# Designing a minibinder for a lasso peptide B2 protein

The target is a lasso peptide biosynthesis B2 protein from Chitinophagia, possibly just one domain of it. The site comprises largely hydrophobic helical surfaces, flanking arginines and an adjoining loop.

Target sequence: MGKPVDLHYQISDPSADQLTTLRAVKLALSRCHRYVPWNTECYTQALTARIMLRRRQIPMLLFVGFKKQEAGPLQGHAWTSCGSYILTGYRADLSSYSINGCFL

Starting binder, 90 residues: MKKLKKKEKEKKLKKKKKKELIKQLKEIKANRKNDIERFKEELGEIGKEALEIIREMPAGAEFRNFLVENFDFSPKEAAKFSKEMSEALQ

Co-folded model of the target and the binder:
């Protein structure tokens, strides 16, 4: 389903029409935790976003990464983007994560 | 003797668990319809779609299967990653 690509693979920034849709998707996914708090983890949101964008033929990338810590377990995260636009999984410290997977 | 009493205790436990599961199912069905309608009123068809999709995604085992099928994880790698992500995101 997701095609693995090089971690430096890039897609174009969204068009104005695509961005309108992306903002609506982002808002909807950010609000889902109100109704399904047991199933709104970052990987679930990323996968949901992928399904919604594939239905709309909007290209996006899904990233899976880990952040190493001095003590305790690895800190994992998943996020999605369309060009420079972060759709799900935004964190201020995303640059601290080592990307282990990048998928179309 | 002890074996018979254990069987009776297990039967009672199964019946209690079944009743609790039926109650949970009824609450989920009621909440799902109400949640979807509120989401559609608030965020339109995109909101309804998002909630319908995310509520159908099973947590845990199916996420691990999704990683294997779509991200080239082995079953062991998927289990480790899923556990680590769940712990990190708690």
């Amino acid at each position: 389903m997701g095609k693995p690509v090089d971690l430096h693979y890039q897609i174009s920034d969204p068009s104005a029409d695509q961005l309108t849709t992306l903002r609506a998707v982002k808002l909807a996914l950010s609000r889902c935790h109100r109704y399904v708090p047991w199933n709104t983890e970052c990987y679930t949101q990323a996968l949901t976003a992928r399904i919604m964008l594939r239905r709309r033929q909007i290209p996006m990338l899904l990233f899976v990464g880990f952040k190493k810590q001095e003590a305790g377990p690895l800190q994992g995260h998943a996020w999605t983007s369309c060009g420079s636009y972060i759709l799900t999984g935004y964190r201020a410290d995303l640059s601290s994560y080592s990307i282990n997977g990048c998928f179309l | 003797m002890k074996k018979l009493k254990k069987k009776e205790k297990e039967k009672k436990l199964k019946k209690k668990k079944k009743k609790e599961l039926i109650k949970q199912l009824k609450e989920i069905k009621a909440n799902r319809k109400n949640d979807i309608e509120r989401f559609k009123e608030e965020l339109g068809e995109i909101g309804k779609e998002a909630l319908e999709i995310i509520r159908e995604m099973p947590a845990g085992a199916e996420f691990r299967n999704f990683l294997v099928e779509n991200f080239d994880f082995s079953p062991k790698e998927a289990a480790k990653f899923s556990k680590e992500m769940s712990e990190a995101l708690q």

All structures and outcomes here are computed, not measured, with binding changes reflecting how a model rates each variant's interface. Mutations are always in the binder, and each variant is built from and compared with the best design so far.

## The central helix and the rim

Problem: How does A50W+F66L+M85F, spanning helices 2, 3 and 4, compare with the start?

Solution: It ranks worse, and the model cannot place it confidently. Binder A50 lay against target M52, F66 against target M1 and L47, and M85 against target Y43 and G76. Tryptophan may crowd a spot that suited alanine, but the three effects cannot be separated.

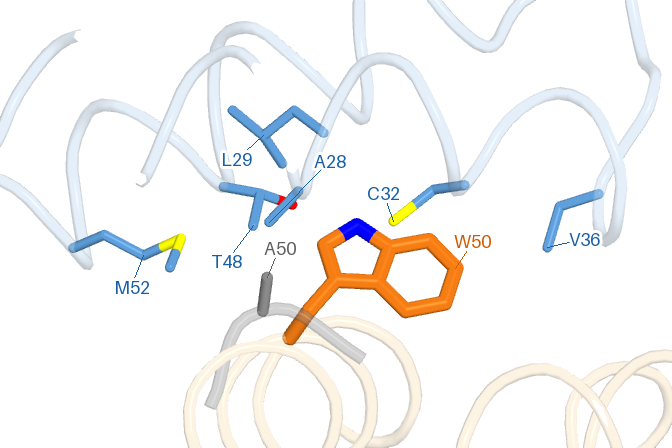
A50W near target A28, L29, C32 and M52, with the old side chain gray, the new one orange and target residues blue. Throughout, dashed lines are the polar contacts of just the one model drawn; the text counts only contacts that most of the models share.

Problem: What follows from D35I+A59L, in helices 1 and 2?

Solution: The calculation disfavors it, and its docking is uncertain. Binder D35 rested on target Y35, while A59 only grazed target N39. Both mutations add hydrophobic surface, but the contacts do not explain the result.

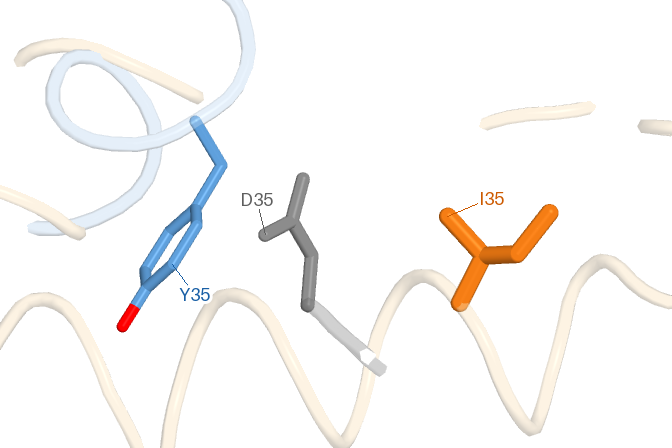
D35I beside target Y35, with the variant overlaid on the earlier design's pose.

Problem: What does E49I do in helix 2?

Solution: It is predicted to diminish binding, with no reliable pose. Binder E49 touched target M52 and formed salt bridges with target R55 and R56. Isoleucine cannot pair with arginine, so the lost charge is a likely cause.

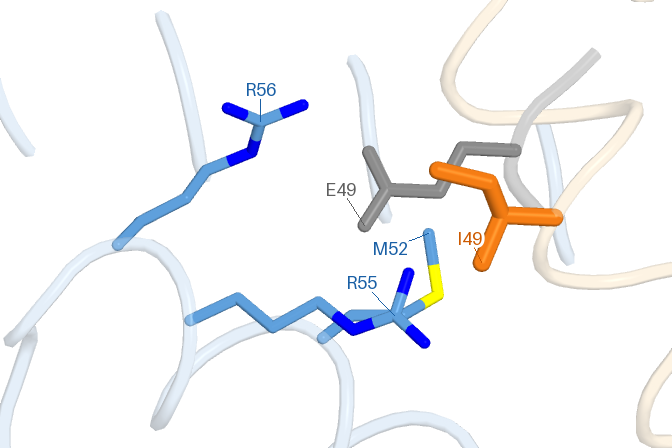
E49I near target M52, R55 and R56.

Problem: How does L43N+F66Y, in helices 1 and 3, fare?

Solution: It ranks better and becomes the best design so far. Binder L43 lay against target L27, A28 and R31, whereas asparagine hydrogen bonds to R31. Binder Y66 loses phenylalanine's contacts with target M1 and L47. The binder shifts, bringing its P58 and F63 onto target W38, so the gain may reflect the new seating as a whole.

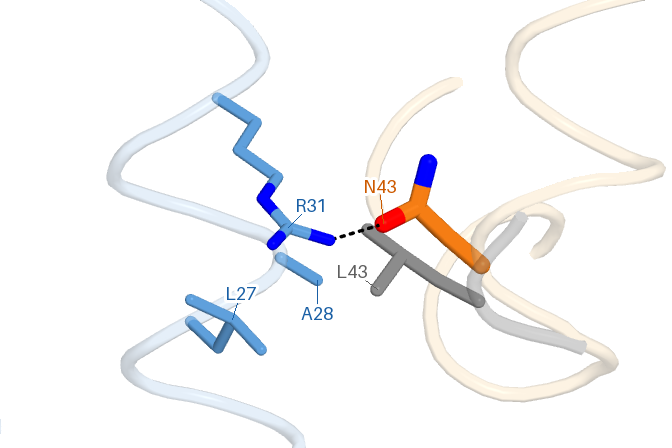
L43N near target L27, A28 and R31.

Problem: What is the effect of G47A+I54D, both in helix 2?

Solution: Predicted binding is far worse, and the placement is unreliable. Binder G47 skimmed target A28, while I54 nestled among target C32, V36, T44 and T48. Burying a carboxylate there is probably costly, though the added methyl at 47 may contribute.

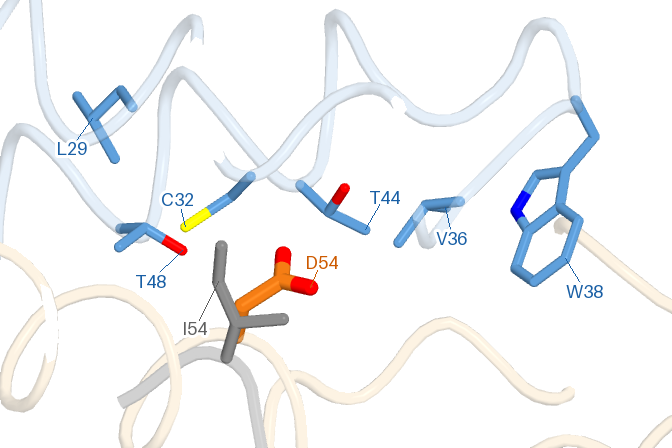
I54D among target C32, V36, T44 and T48.

## The target's loop and neighboring helices

Problem: What happens with P58F in helix 2?

Solution: The calculation favors it, and it is carried forward. Proline touched target W38; phenylalanine instead meets target V36 and P37, and binder I28 gains contact with target Y35. This mutation alone accounts for the gain, plausibly because a large ring covers the loop's nonpolar surface well.

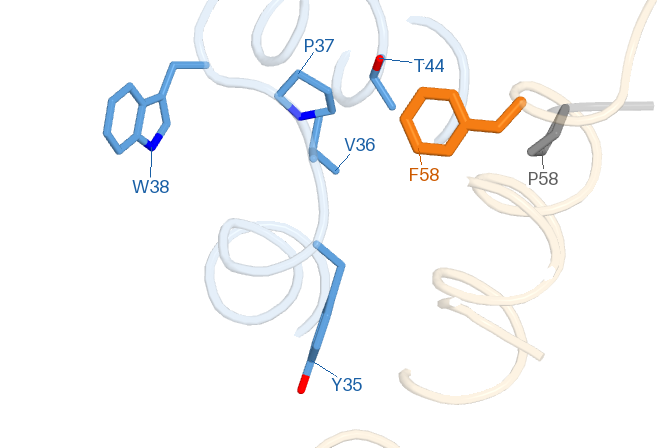
P58F beside target V36, P37 and W38.

Problem: How does K17G+Q24V+I28E, all in helix 1, compare?

Solution: It ranks about the same and is not kept. Binder residue 17 barely reaches the target either way. V24 gives up glutamine's packing against target P37 and W38 and its hydrogen bond to the W38 backbone, and E28 loses isoleucine's contact with target Y35. A new contact between binder E20 and target W38 may compensate.

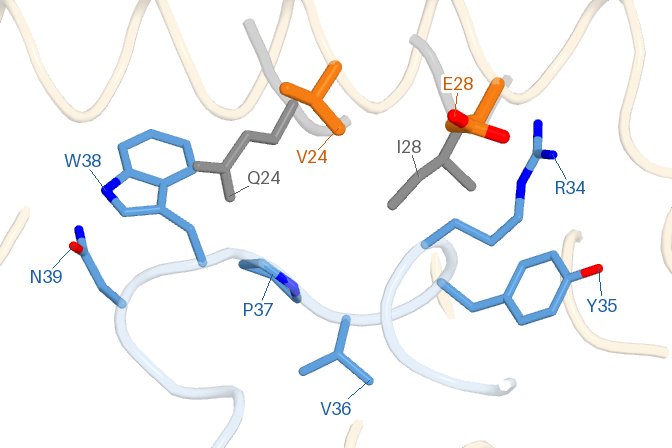
Q24V and I28E near target R34, Y35, P37 and W38.

Problem: What comes of D35Y+A50V+I54M, in helices 1 and 2?

Solution: It is predicted to boost binding and becomes the best design so far. Binder Y35 stays against target Y35, although aspartate's salt bridge to target R34 disappears. Binder V50 adds target L29 to its M52 contact, and M54 keeps target C32, T44 and T48 but leaves V36. Better hydrophobic filling is plausible, but the pose also shifts, and no single mutation can be credited.

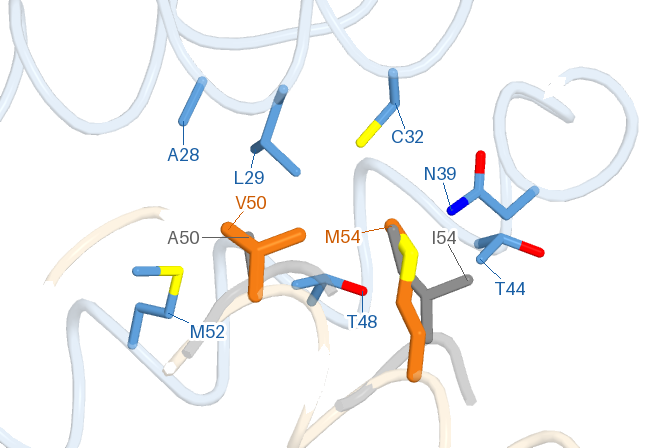
I54M and A50V near target L29, C32, T44, T48 and M52.

Problem: How does F39G+E42Q+Y66L, in helices 1 and 3, rank?

Solution: It ranks far worse. Binder F39 covered target A28, R31, C32 and Y35, while glycine only brushes Y35. Binder Q42 keeps target Y35 but loses glutamate's bonds to R31, and L66 meets target Y43 where tyrosine hardly engaged the target. The pose shifts, and removing the F39 ring probably leaves a costly gap.

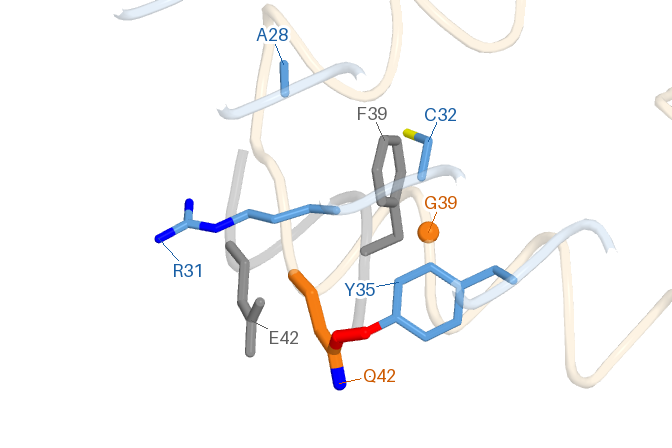
E42Q and F39G near target A28, R31, C32 and Y35.

Problem: What about E42Q+F71N, in helix 1 and a binder loop?

Solution: The prediction is essentially unchanged, so the variant is set aside. Binder Q42 loses the salt bridge to target R31 but keeps hydrogen bonds with R31 and Y35. Residue 71 has no lasting target contact in either form. This points to F39G or Y66L as the likelier cause of the previous drop.

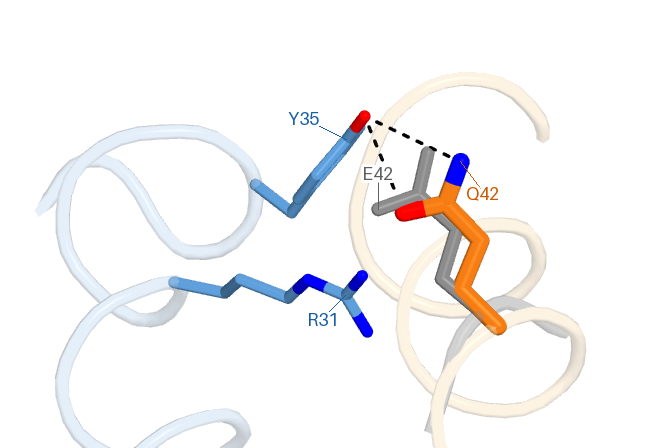
E42Q beside target R31 and Y35.

## The surface around target L47 and M52

Problem: What does E49V+V50F do in helix 2?

Solution: The calculation strongly disfavors it and yields no trustworthy pose. Binder E49 paired with target R55 and R56, and V50 fitted against target L29 and M52. The variant both removes the charge, as E49I did, and adds a bulky ring, as A50W did. Either could be responsible.

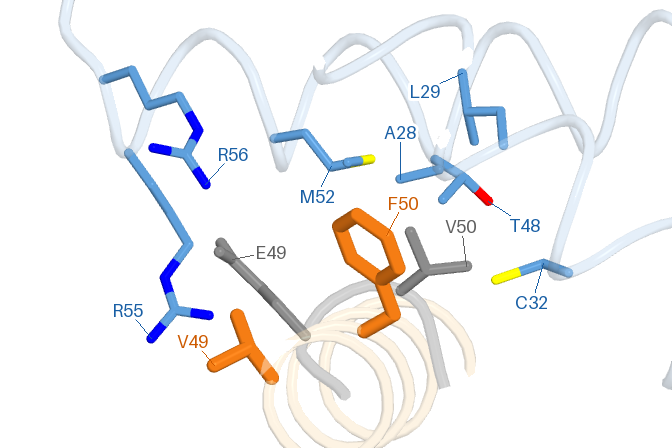
V50F and E49V near target L29, M52, R55 and R56.

Problem: How does L25N+I53A, in helices 1 and 2, perform?

Solution: It is predicted to bind better and is carried forward. Binder N25 grazes target W38, where leucine had no stable contact. Binder A53 retains target I51 and M52 but gives up isoleucine's contacts with T48 and R55. Meanwhile binder L21 reaches target N39 and T40, and binder Q24 hydrogen bonds to the N39 backbone. A smaller residue at 53 may let helix 1 settle against the loop, though neither mutation is tested alone.

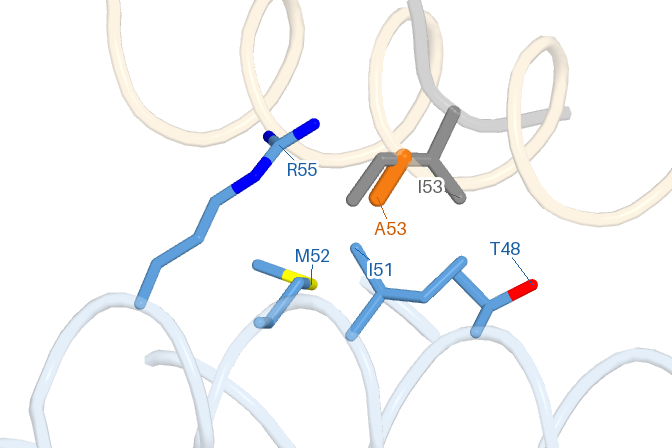
I53A near target T48, I51, M52 and R55.

Problem: What is the effect of E62D in helix 3?

Solution: The ranking hardly moves, and binder E62 stays. Glutamate hydrogen bonded to the backbone of target M1 and G2 and paired with target R50. The shorter aspartate keeps M1, loses G2 and R50, and touches target L47, so that salt bridge seems dispensable.

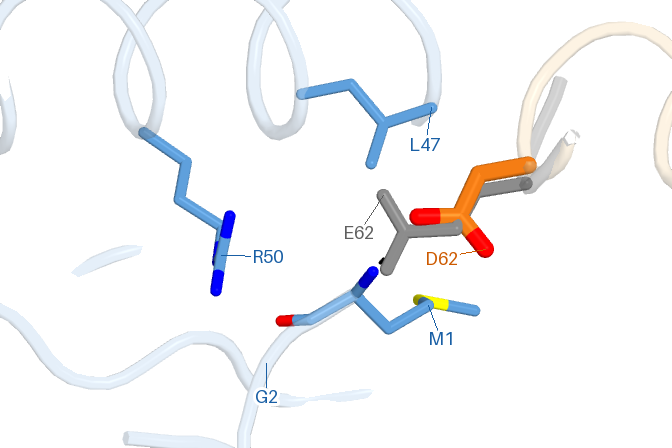
E62D near target M1, G2, L47 and R50.

## The helix 2 face and its flanks

Problem: How does M54I+Y66M, in helices 2 and 3, compare?

Solution: It ranks worse. Binder M54 reached target C32, W38 and T44, while isoleucine meets C32 and T48. Binder Y66 now lies against target T40 and Y43, and methionine keeps only Y43. Both mutations give up contact with the target's loop, which may explain the decline.

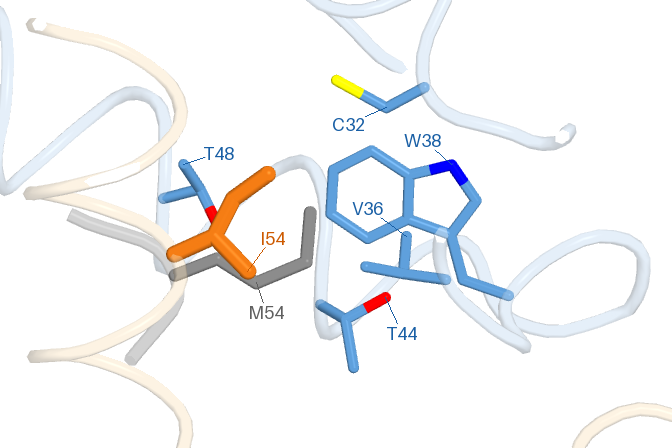
M54I among target C32, W38, T44 and T48.

Problem: What results from E52L+M57D in helix 2?

Solution: It is predicted to diminish binding sharply. Binder residue 52 only skirts target R55 in either form. Binder M57 covered target T44 and L47, but aspartate keeps only L47, and binder L21 and Q24 lose contacts with the target's loop. A short, charged side chain on this largely nonpolar patch is the likelier culprit.

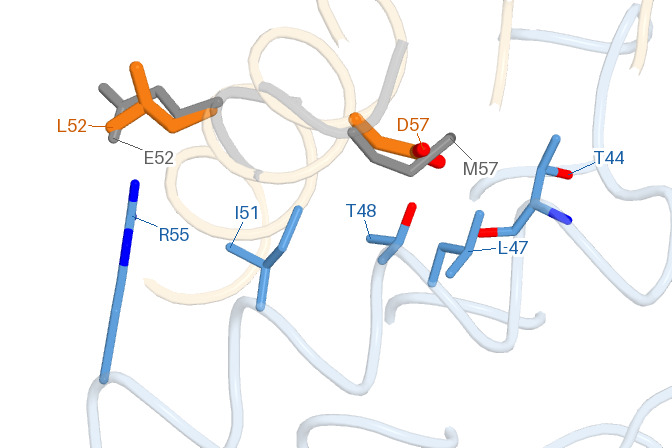
M57D and E52L near target T44, L47 and R55.

Problem: How does L21N+E42R+E49M, in helices 1 and 2, fare?

Solution: Predicted binding is much worse. Binder L21 lay against target W38, N39 and T40, and asparagine holds none of them. Binder R42 still hydrogen bonds to target Y35, while M49 loses the salt bridge to target R56 and only grazes M52. The losses at 21 and 49 may both matter.

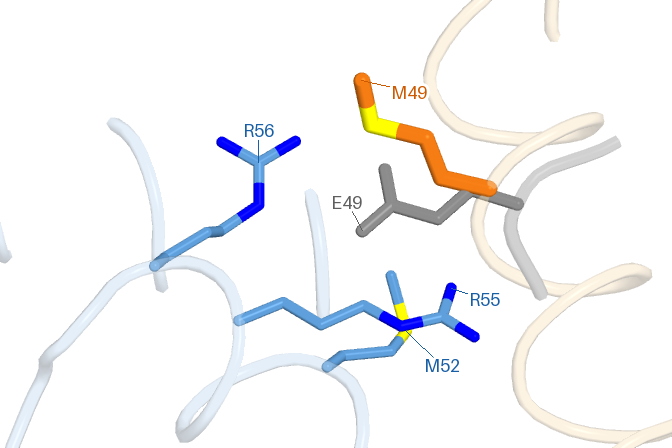
E49M near target M52, R55 and R56.

## What this target wants

The best design overall carries L25N+D35Y+L43N+A50V+I53A+I54M+P58F+F66Y. It ranks far better than the start, and its predicted interface is confident.

Final binder: MKKLKKKEKEKKLKKKKKKELIKQNKEIKANRKNYIERFKEENGEIGKEVLEAMREMFAGAEFRNYLVENFDFSPKEAAKFSKEMSEALQ

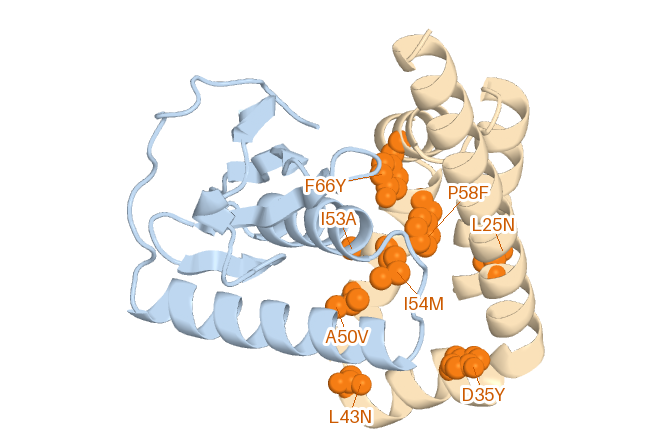
The final complex, with the target pale blue, the binder pale orange and side chains that differ from the start as orange spheres.

The predictions favor a hydrophobic face on binder helix 2: modest side chains at 50 and 53, near target M52, and methionines at 54 and 57, over target T44. The target's loop around W38 is best covered by binder F58, supported by L21 and Y66. On helix 1, the favored design places aromatic residues at 35 and 39 against target Y35, with N43 hydrogen bonding to target R31.

At the rim, the predictions favor glutamate at binder 49, facing target R55 and R56, while the salt bridges made by binder 42 and 62 appear optional. They argue against uncharged replacements at 49, large rings at 50, aspartate at 54 or 57, glycine at 39 and asparagine at 21. Only E49I, P58F and E62D are tested alone, so the other preferences are inferred from combinations.